The binder covered a surface of CoA-binding protein formed mainly by a helix near the C-terminus, where phenylalanines sit among arginines, together with the tail that follows and a spot near the N-terminus.

Target sequence: MSPDQVKQILLDTKTIAVVGMSSRADRPSNDVPKYLKEHGYQIVPINPNAQEILGEKAYPNLLAIPPELKIDTVQIFLRSEEVLPVVQDAIKIGAKAIWMQEGVRNEQAAVRAEEAGLLVVQDRCMRAAHRFFFAEPKK

Starting minibinder, 74 residues: MTEEEKEELDEFLRVIRKKLGENANEEQVFDFFLKHLDSMDSEEGDEELSRAMRAFYRLFKKYGGKEVMDYLFR

Predicted complex (target, then binder):
């Protein structure tokens, strides 16, 4: 996937479902979505053990999200072997892109998503990509 | 792009391929850059890499991704 294709995902995304989102501020699965929320993205936390994270209502899984809440990108902070079922649910809810965070890579899940027409990013921090395209470099 | 700017991009690719291998493609180079973005201004790391990354980032922002990457992987 080219840099321009990655940028286009960031430009086209409004609402991100964050699977494996933590309520702990010291985790990347909290800190990264916090950055994204601060930069204009709507965050939908997915965590079976939380009612609310970062002031947003949390849902136990992707299928529990109300259908009127359209999800553009499913961001995944799970172990790589846990990704495939989440991608299957992302397809069911009509997501447009799968974004596997750093350390998360699952080729079977990627093939499944691509066959269903979803864009796939693996092993990449969405915050780092956003900073790359939209932040000014430090001098 | 000026000839000096092209030379900076050629140097960037040479430096990055020392880290990733001579067959590194556009996606691998971009991914490497993203993973090291926060350290490119660091005085603690590889100064050759930091200078190359700063040059690449400046030119990427100036000309856009398509022009820079098309030149690098022409």
């Amino acid at each position: 996937m080219s840099p321009d294709q990655v940028k286009q995902i960031l430009l086209d995304t409004k609402t991100i479902a964050v699977v494996g989102m933590s309520s702990r501020a010291d985790r990347p699965s909290n800190d990264v979505p916090k950055y994204l929320k601060e930069h204009g993205y709507q965050i939908v936390p997915i965590n079976p053990n939380a009612q609310e994270i970062l002031g947003e209502k949390a849902y136990p899984n992707l299928l529990a999200i109300p259908p009127e809440l359209k999800i553009d990108t499913v961001q995944i902070f799970l172990r790589s072997e846990e990704v495939l079922p989440v991608v299957q649910d992302a397809i069911k809810i009509g997501a447009k892109a799968i974004w596997m965070q750093e350390g998360v890579r699952n080729e079977q899940a990627a093939v499944r998503a691509e066959e269903a027409g979803l864009l796939v990013v693996q092993d990449r921090c969405m915050r780092a990509a956003h900073r790359f395209f939209f932040a000014e470099p430090k001098k | 792009m000026t000839e000096e700017e092209k030379e900076e991009l050629d140097e960037f690719l040479r430096v990055i391929r020392k880290k990733l291998g001579e067959n590194a493609n556009e996606e691998q180079v971009f991914d490497f850059f993203l993973k090291h973005l926060d350290s490119m201004d660091s005085e603690e790391g590889d100064e050759e890499l930091s200078r190359a990354m700063r040059a690449f980032y400046r030119l990427f922002k100036k000309y856009g991704g398509k022009e820079v990457m098309d030149y690098l992987f022409r």

The binder met this surface with its second and third helices. All structures and outcomes here were computed from models of the interface, and none was measured.

## Round 1

The first mutations were F to M at position 30 and D to L at position 41, both in helix 2. F30 had packed against target P3, V6, R124, F132 and F133, and D41 against K138. The variant came out far behind the starting design in the prediction and was dropped. It had no reliable docked pose, so neither mutation could be singled out.

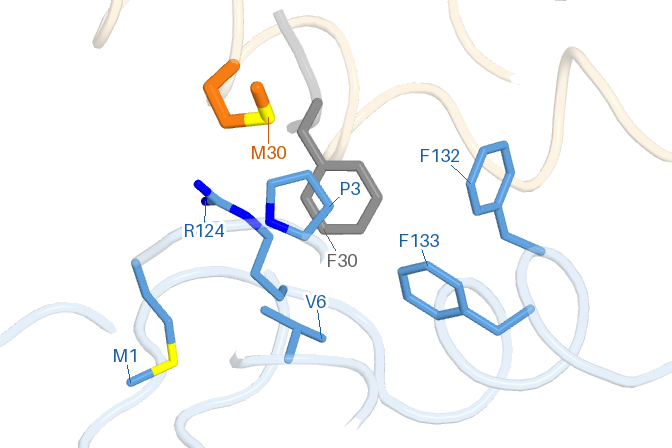
F to M at position 30 near target P3, R124, F132 and F133, with the old side chain gray, the new one orange and target residues blue. Here and below, any dashes link polar atoms that lie close in one sampled model; the text follows the consensus of the predictions, so the two can differ.

## Round 2

This round combined L to F at position 34, S to L at position 39 and K to D at position 61. L34 had rested on target R124, A129 and F132, S39 had no steady contact, and K61 had hydrogen-bonded to the backbone of F132, F133 and A135. Predicted affinity decreased sharply, and the starting design stayed. The binding pose was uncertain, though a bulkier residue at 34 or reversed charge at 61 could have disrupted it.

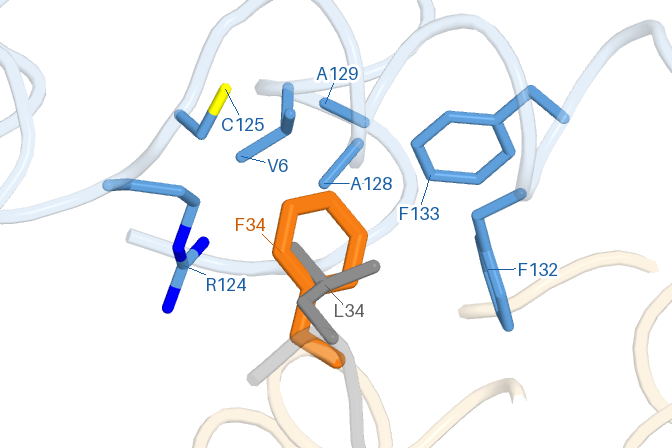
L to F at position 34, with target R124, A128, A129 and F132.

## Round 3

F to Y at position 60 added a hydroxyl to a helix 3 ring that had touched target P3, F132 and F133. The variant ranked higher and became the current lead. Y60 kept both phenylalanines but left P3, and binder Y57 lost its hydrogen bond to A135. These contacts did not explain the gain.

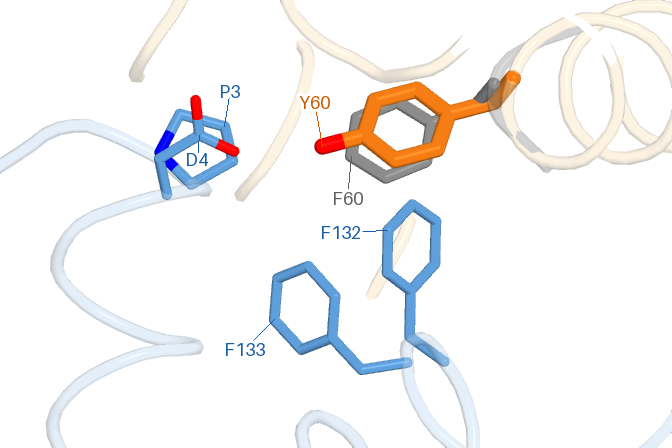
F to Y at position 60, with target P3, F132 and F133.

## Round 4

F to L at position 33 was paired with K to R at position 35. F33 had packed on target F132, and K35 had formed a salt bridge with D123. Predicted affinity was essentially unchanged, so the current lead stayed. L33 still reached F132, while R35 bridged both E102 and D123 and hydrogen-bonded to the D123 backbone, with no evident net benefit.

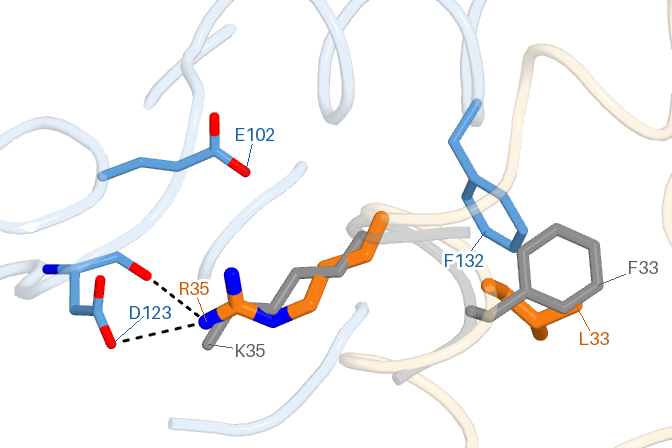
K to R at position 35 and F to L at position 33, with target E102, D123 and F132.

## Round 5

The mutations were D to E at position 31, F to L at position 33 and K to R at position 61. D31 had paired with target R124, F33 had touched F132, and K61 had bonded to the F132 and F133 backbone while lying against P137. The variant ranked far lower and was discarded. It could not be placed on the target with confidence. Since L33 had been tolerated in round 4, the longer side chains at 31 and 61 were likelier causes.

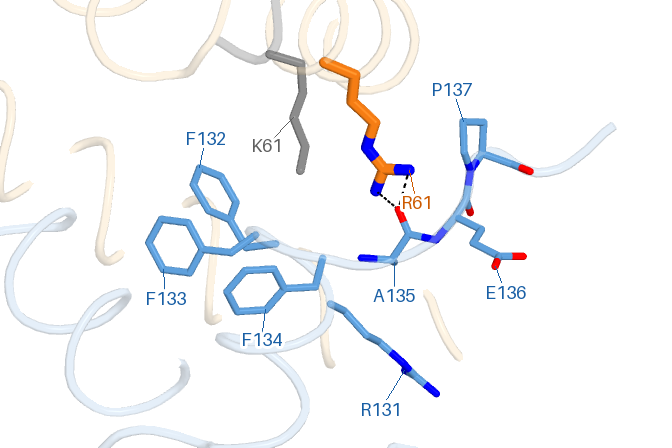
K to R at position 61, with target F132, F133 and P137.

## Round 6

Helix 2 received F to A at position 33, L to I at position 37 and S to A at position 39. F33 had contacted target F132, L37 had contacted R131, and S39 had no steady partner. The combination was expected to enhance affinity and became the current lead. A33 only grazed F132, I37 packed on A128, R131 and F132, and A39 stayed off the target. Binder D41 gained a salt bridge to R131, Y57 traded its backbone bond from F132 to A135, and contacts with M1 and P3 were lost from E27 and E26. The helix may have seated better, but no mutation was isolated.

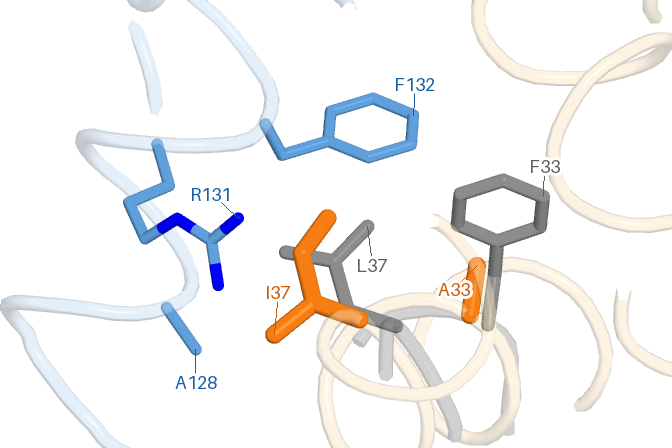
L to I at position 37 and F to A at position 33, with target A128, R131 and F132.

## Round 7

F to L at position 30 replaced the ring lying among target P3, V6, R124, F132 and F133. Predicted affinity decreased steeply, and the mutation was not kept. L30 reached only P3 and F132, suggesting that leucine was too small to fill this largely nonpolar hollow.

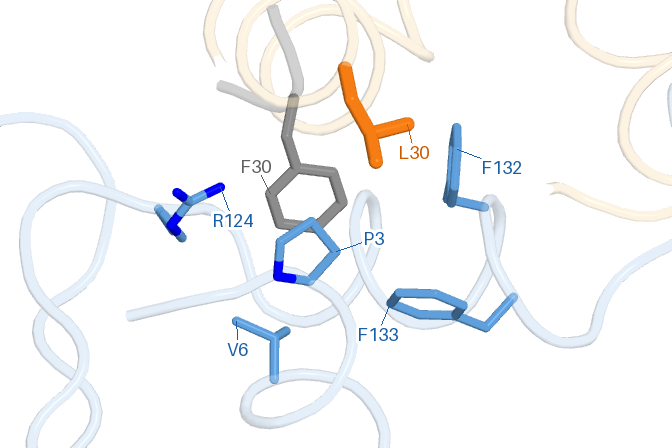
F to L at position 30, with target P3, V6, R124, F132 and F133.

## Round 8

Y to M at position 57 changed a helix 3 residue that had packed on target F132 and P137 and hydrogen-bonded to the R131 and A135 backbone. It came out ahead in the prediction and was carried forward. M57 kept the packing without the hydrogen bonds, while binder K35 lost its bridge to D123 and K61 its bond to F133. Flexible nonpolar packing may have mattered more here than polar contacts.

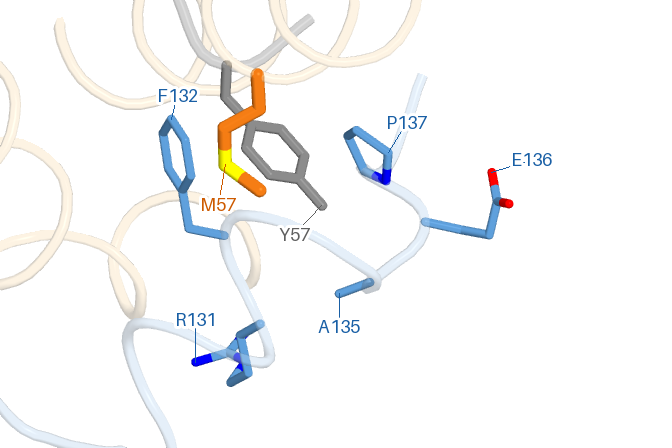
Y to M at position 57, with target R131, F132, A135 and P137.

## Round 9

V to I at position 15 and I to V at position 16 altered helix 1 residues with no steady target contact. Predicted affinity increased, making this the current lead. Neither new residue engaged the target, so any benefit was presumably indirect, perhaps through the binder's own packing.

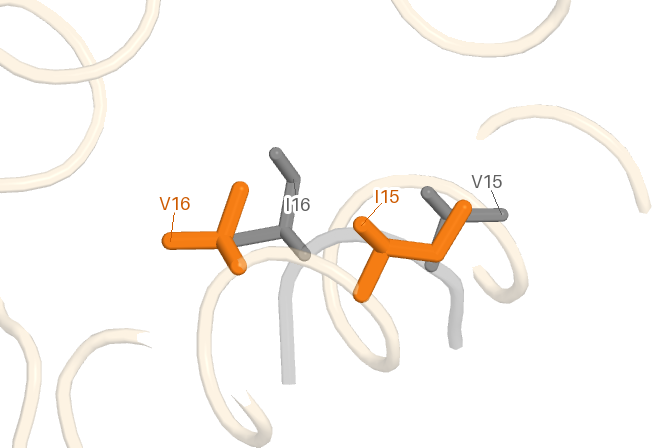
V to I at position 15 and I to V at position 16, with no target residue close enough to draw.

## Round 10

I to M at position 37 came with K to I at position 61. I37 had packed on target A128, R131 and F132, whereas K61 only brushed F134 and E136. The pair was expected to reduce affinity greatly and was set aside. M37 kept the same partners, I61 barely reached F132, and binder A33 lost F132 while K35 regained D123. These modest shifts left the large drop unexplained.

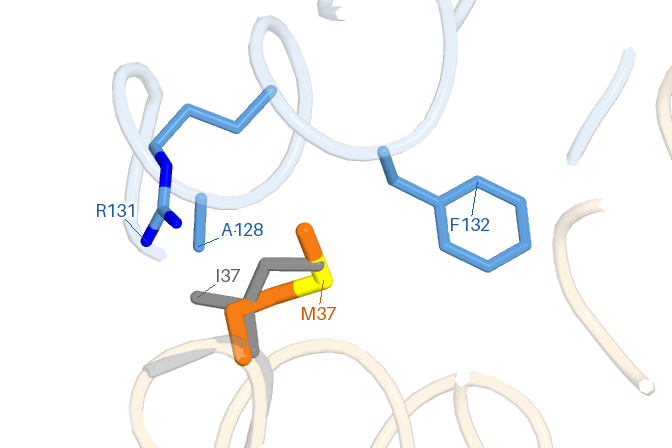
I to M at position 37, with target A128, R131 and F132.

## Round 11

G to A at position 45 affected a binder loop residue without a steady target partner. The variant ranked about level with the current lead, which stayed. A45 also made no lasting contact, consistent with a tolerant site.

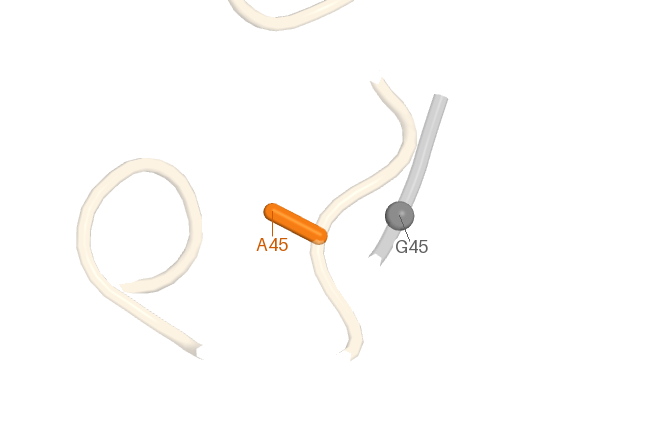
G to A at position 45, with no target residue close enough to draw.

## Round 12

This round joined F to V at position 30, D to N at position 31 and Y to F at position 60. F30 had touched target P3, R124, F132 and F133, D31 had bridged to R124, and Y60 had packed on F132. The variant fell far behind in the prediction and was dropped. No trustworthy pose emerged. Shrinking residue 30 was a plausible cause given round 7, but the lost charge and hydroxyl could also have contributed.

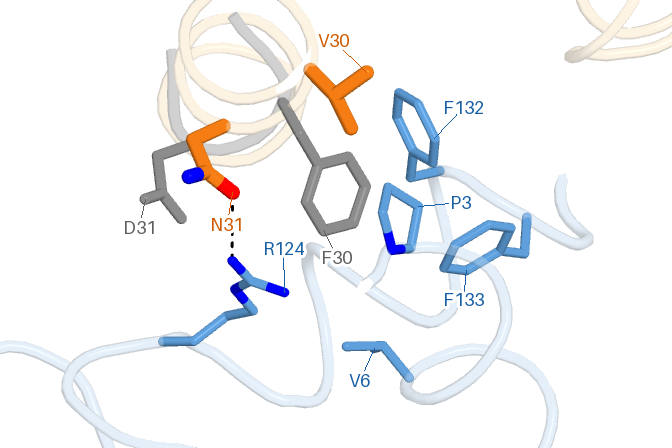
F to V at position 30 and D to N at position 31, with target P3, R124, F132 and F133.

## Round 13

L to F at position 34 was tried alone. L34 had nestled against target R124, A128, A129 and F132. It ranked much lower, leaving the current lead in place. F34 touched R124, F132 and F133 but neither alanine, and binder F30 lost R124 and F133. The ring probably did not fit over the alanines and crowded its neighbor, which could also account for round 2.

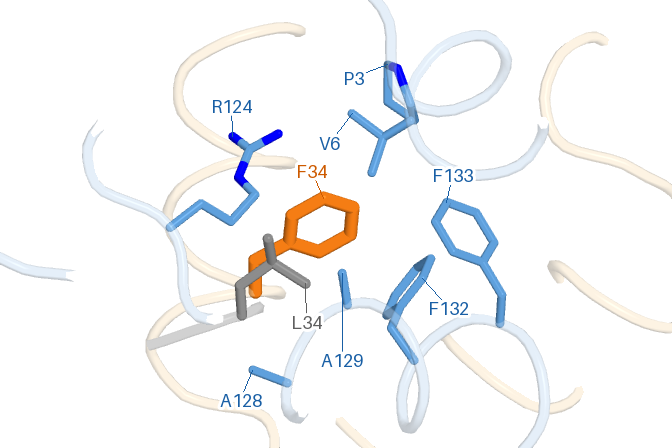
L to F at position 34, with target R124, A128, A129, F132 and F133.

## Round 14

E to D at position 27 shortened a helix 2 side chain that had formed a salt bridge with target R124. Predicted affinity held steady, and E27 was retained. D27 only skimmed M1 and R124, so this bridge seemed dispensable, perhaps because binder D31 also paired with that arginine.

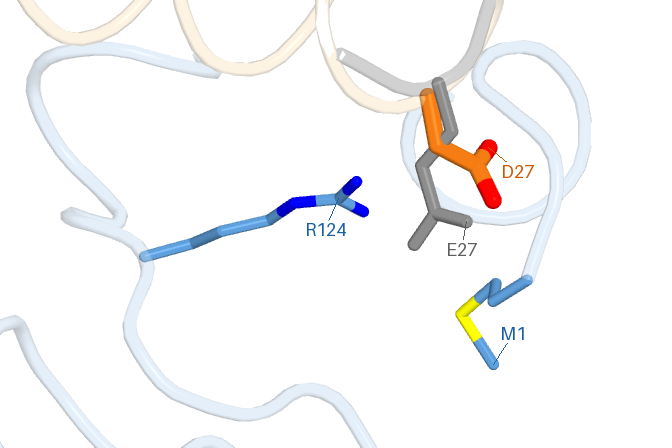
E to D at position 27, with target M1 and R124.

## Round 15

E to P at position 47 and S to A at position 50 changed helix 3 residues that had no steady target contact. The variant ranked higher and took over as the current lead. Both remained off the interface. Proline can suit the start of a helix and alanine favors helices, so the fold may have been steadier.

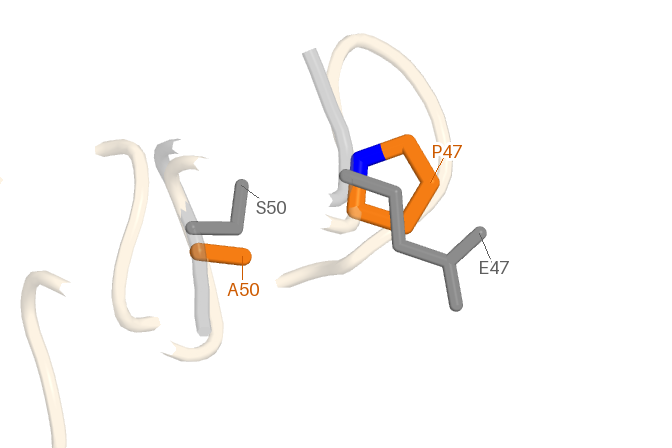
E to P at position 47 and S to A at position 50, with no target residue close enough to draw.

## Round 16

S to D at position 42 and E to D at position 43 lay in the loop after helix 2, where neither had a steady target partner. Predicted affinity increased, and both were carried forward. The aspartates made no lasting target contact either. They may have shaped the loop, or the added negative charge may have suited the basic target surface nearby.

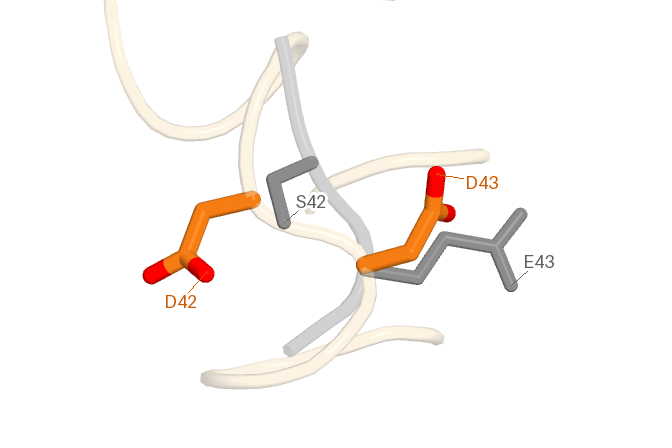
S to D at position 42 and E to D at position 43, with no target residue close enough to draw.

## Round 17

D to S at position 41 replaced an acid that had bridged to target R131. The mutation was expected to reduce affinity substantially and was not kept. S41 merely brushed K138, and binder D38 lost its bridge to R127. Removing the charge probably loosened the wider network around these arginines.

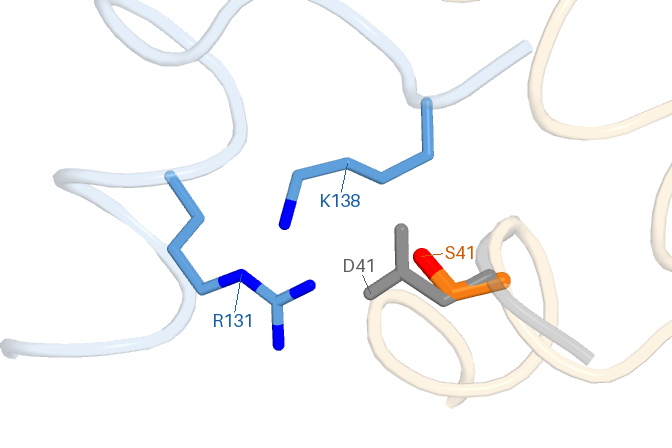
D to S at position 41, with target R131 and K138.

## Round 18

D to L at position 38 was combined with R to M at position 54. D38 had bridged to target R127 and R131, while R54 had packed on P137 and K138 and hydrogen-bonded to the K138 backbone. The pair came out far behind in the prediction and was discarded. L38 packed on R127, A128 and R131, M54 kept only P137, and binder E27 lost its bridge to R124. Nonpolar packing apparently could not replace the polar contacts, though the two mutations were not separated.

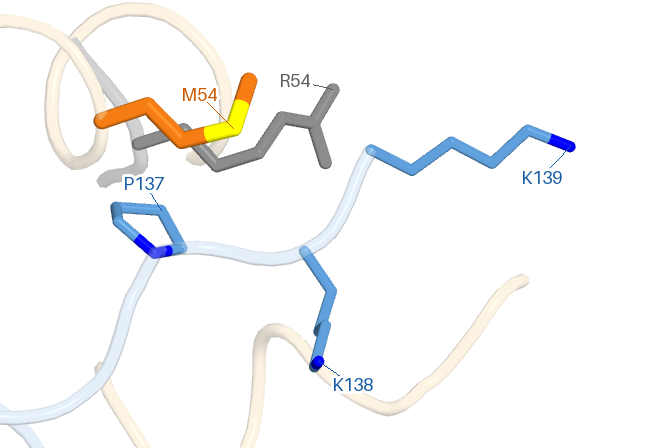
R to M at position 54, with target P137, K138 and K139.

## The resulting design

The best design came from round 16 and carried the mutations of rounds 3, 6, 8, 9, 15 and 16. It ranked far higher than the start, with a confidently predicted interface.

Final sequence: MTEEEKEELDEFLRIVRKKLGENANEEQVFDFALKHIDAMDDDEGDPELARAMRAFMRLYKKYGGKEVMDYLFR

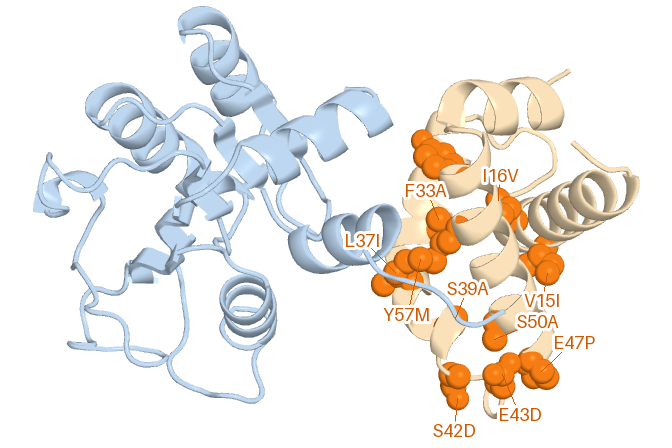
The final complex, with the target pale blue, the binder pale orange and side chains that differ from the start as orange spheres.

## What the target wanted

The predictions favored a close nonpolar fit around target F132. On the binder, that meant an aromatic ring at 30, leucine at 34 over target A128 and A129, methionine at 57 and tyrosine at 60, supported by F56. Small A33 and branched I37 were favored as part of a combination.

Around this core, they favored acids facing the target's arginines: D31 at R124, D38 at R127 and R131, and D41 at R131, which had the clearest evidence. Binder R54 and K61 held the backbone of the target's tail, and every variant replacing either ranked far lower, though always alongside other mutations.

The changes to avoid, by these predictions, were a smaller residue at 30, a bulky ring at 34 and loss of charge at 41. Extra salt bridges at 35 brought no evident gain, whereas some mutations away from the interface did.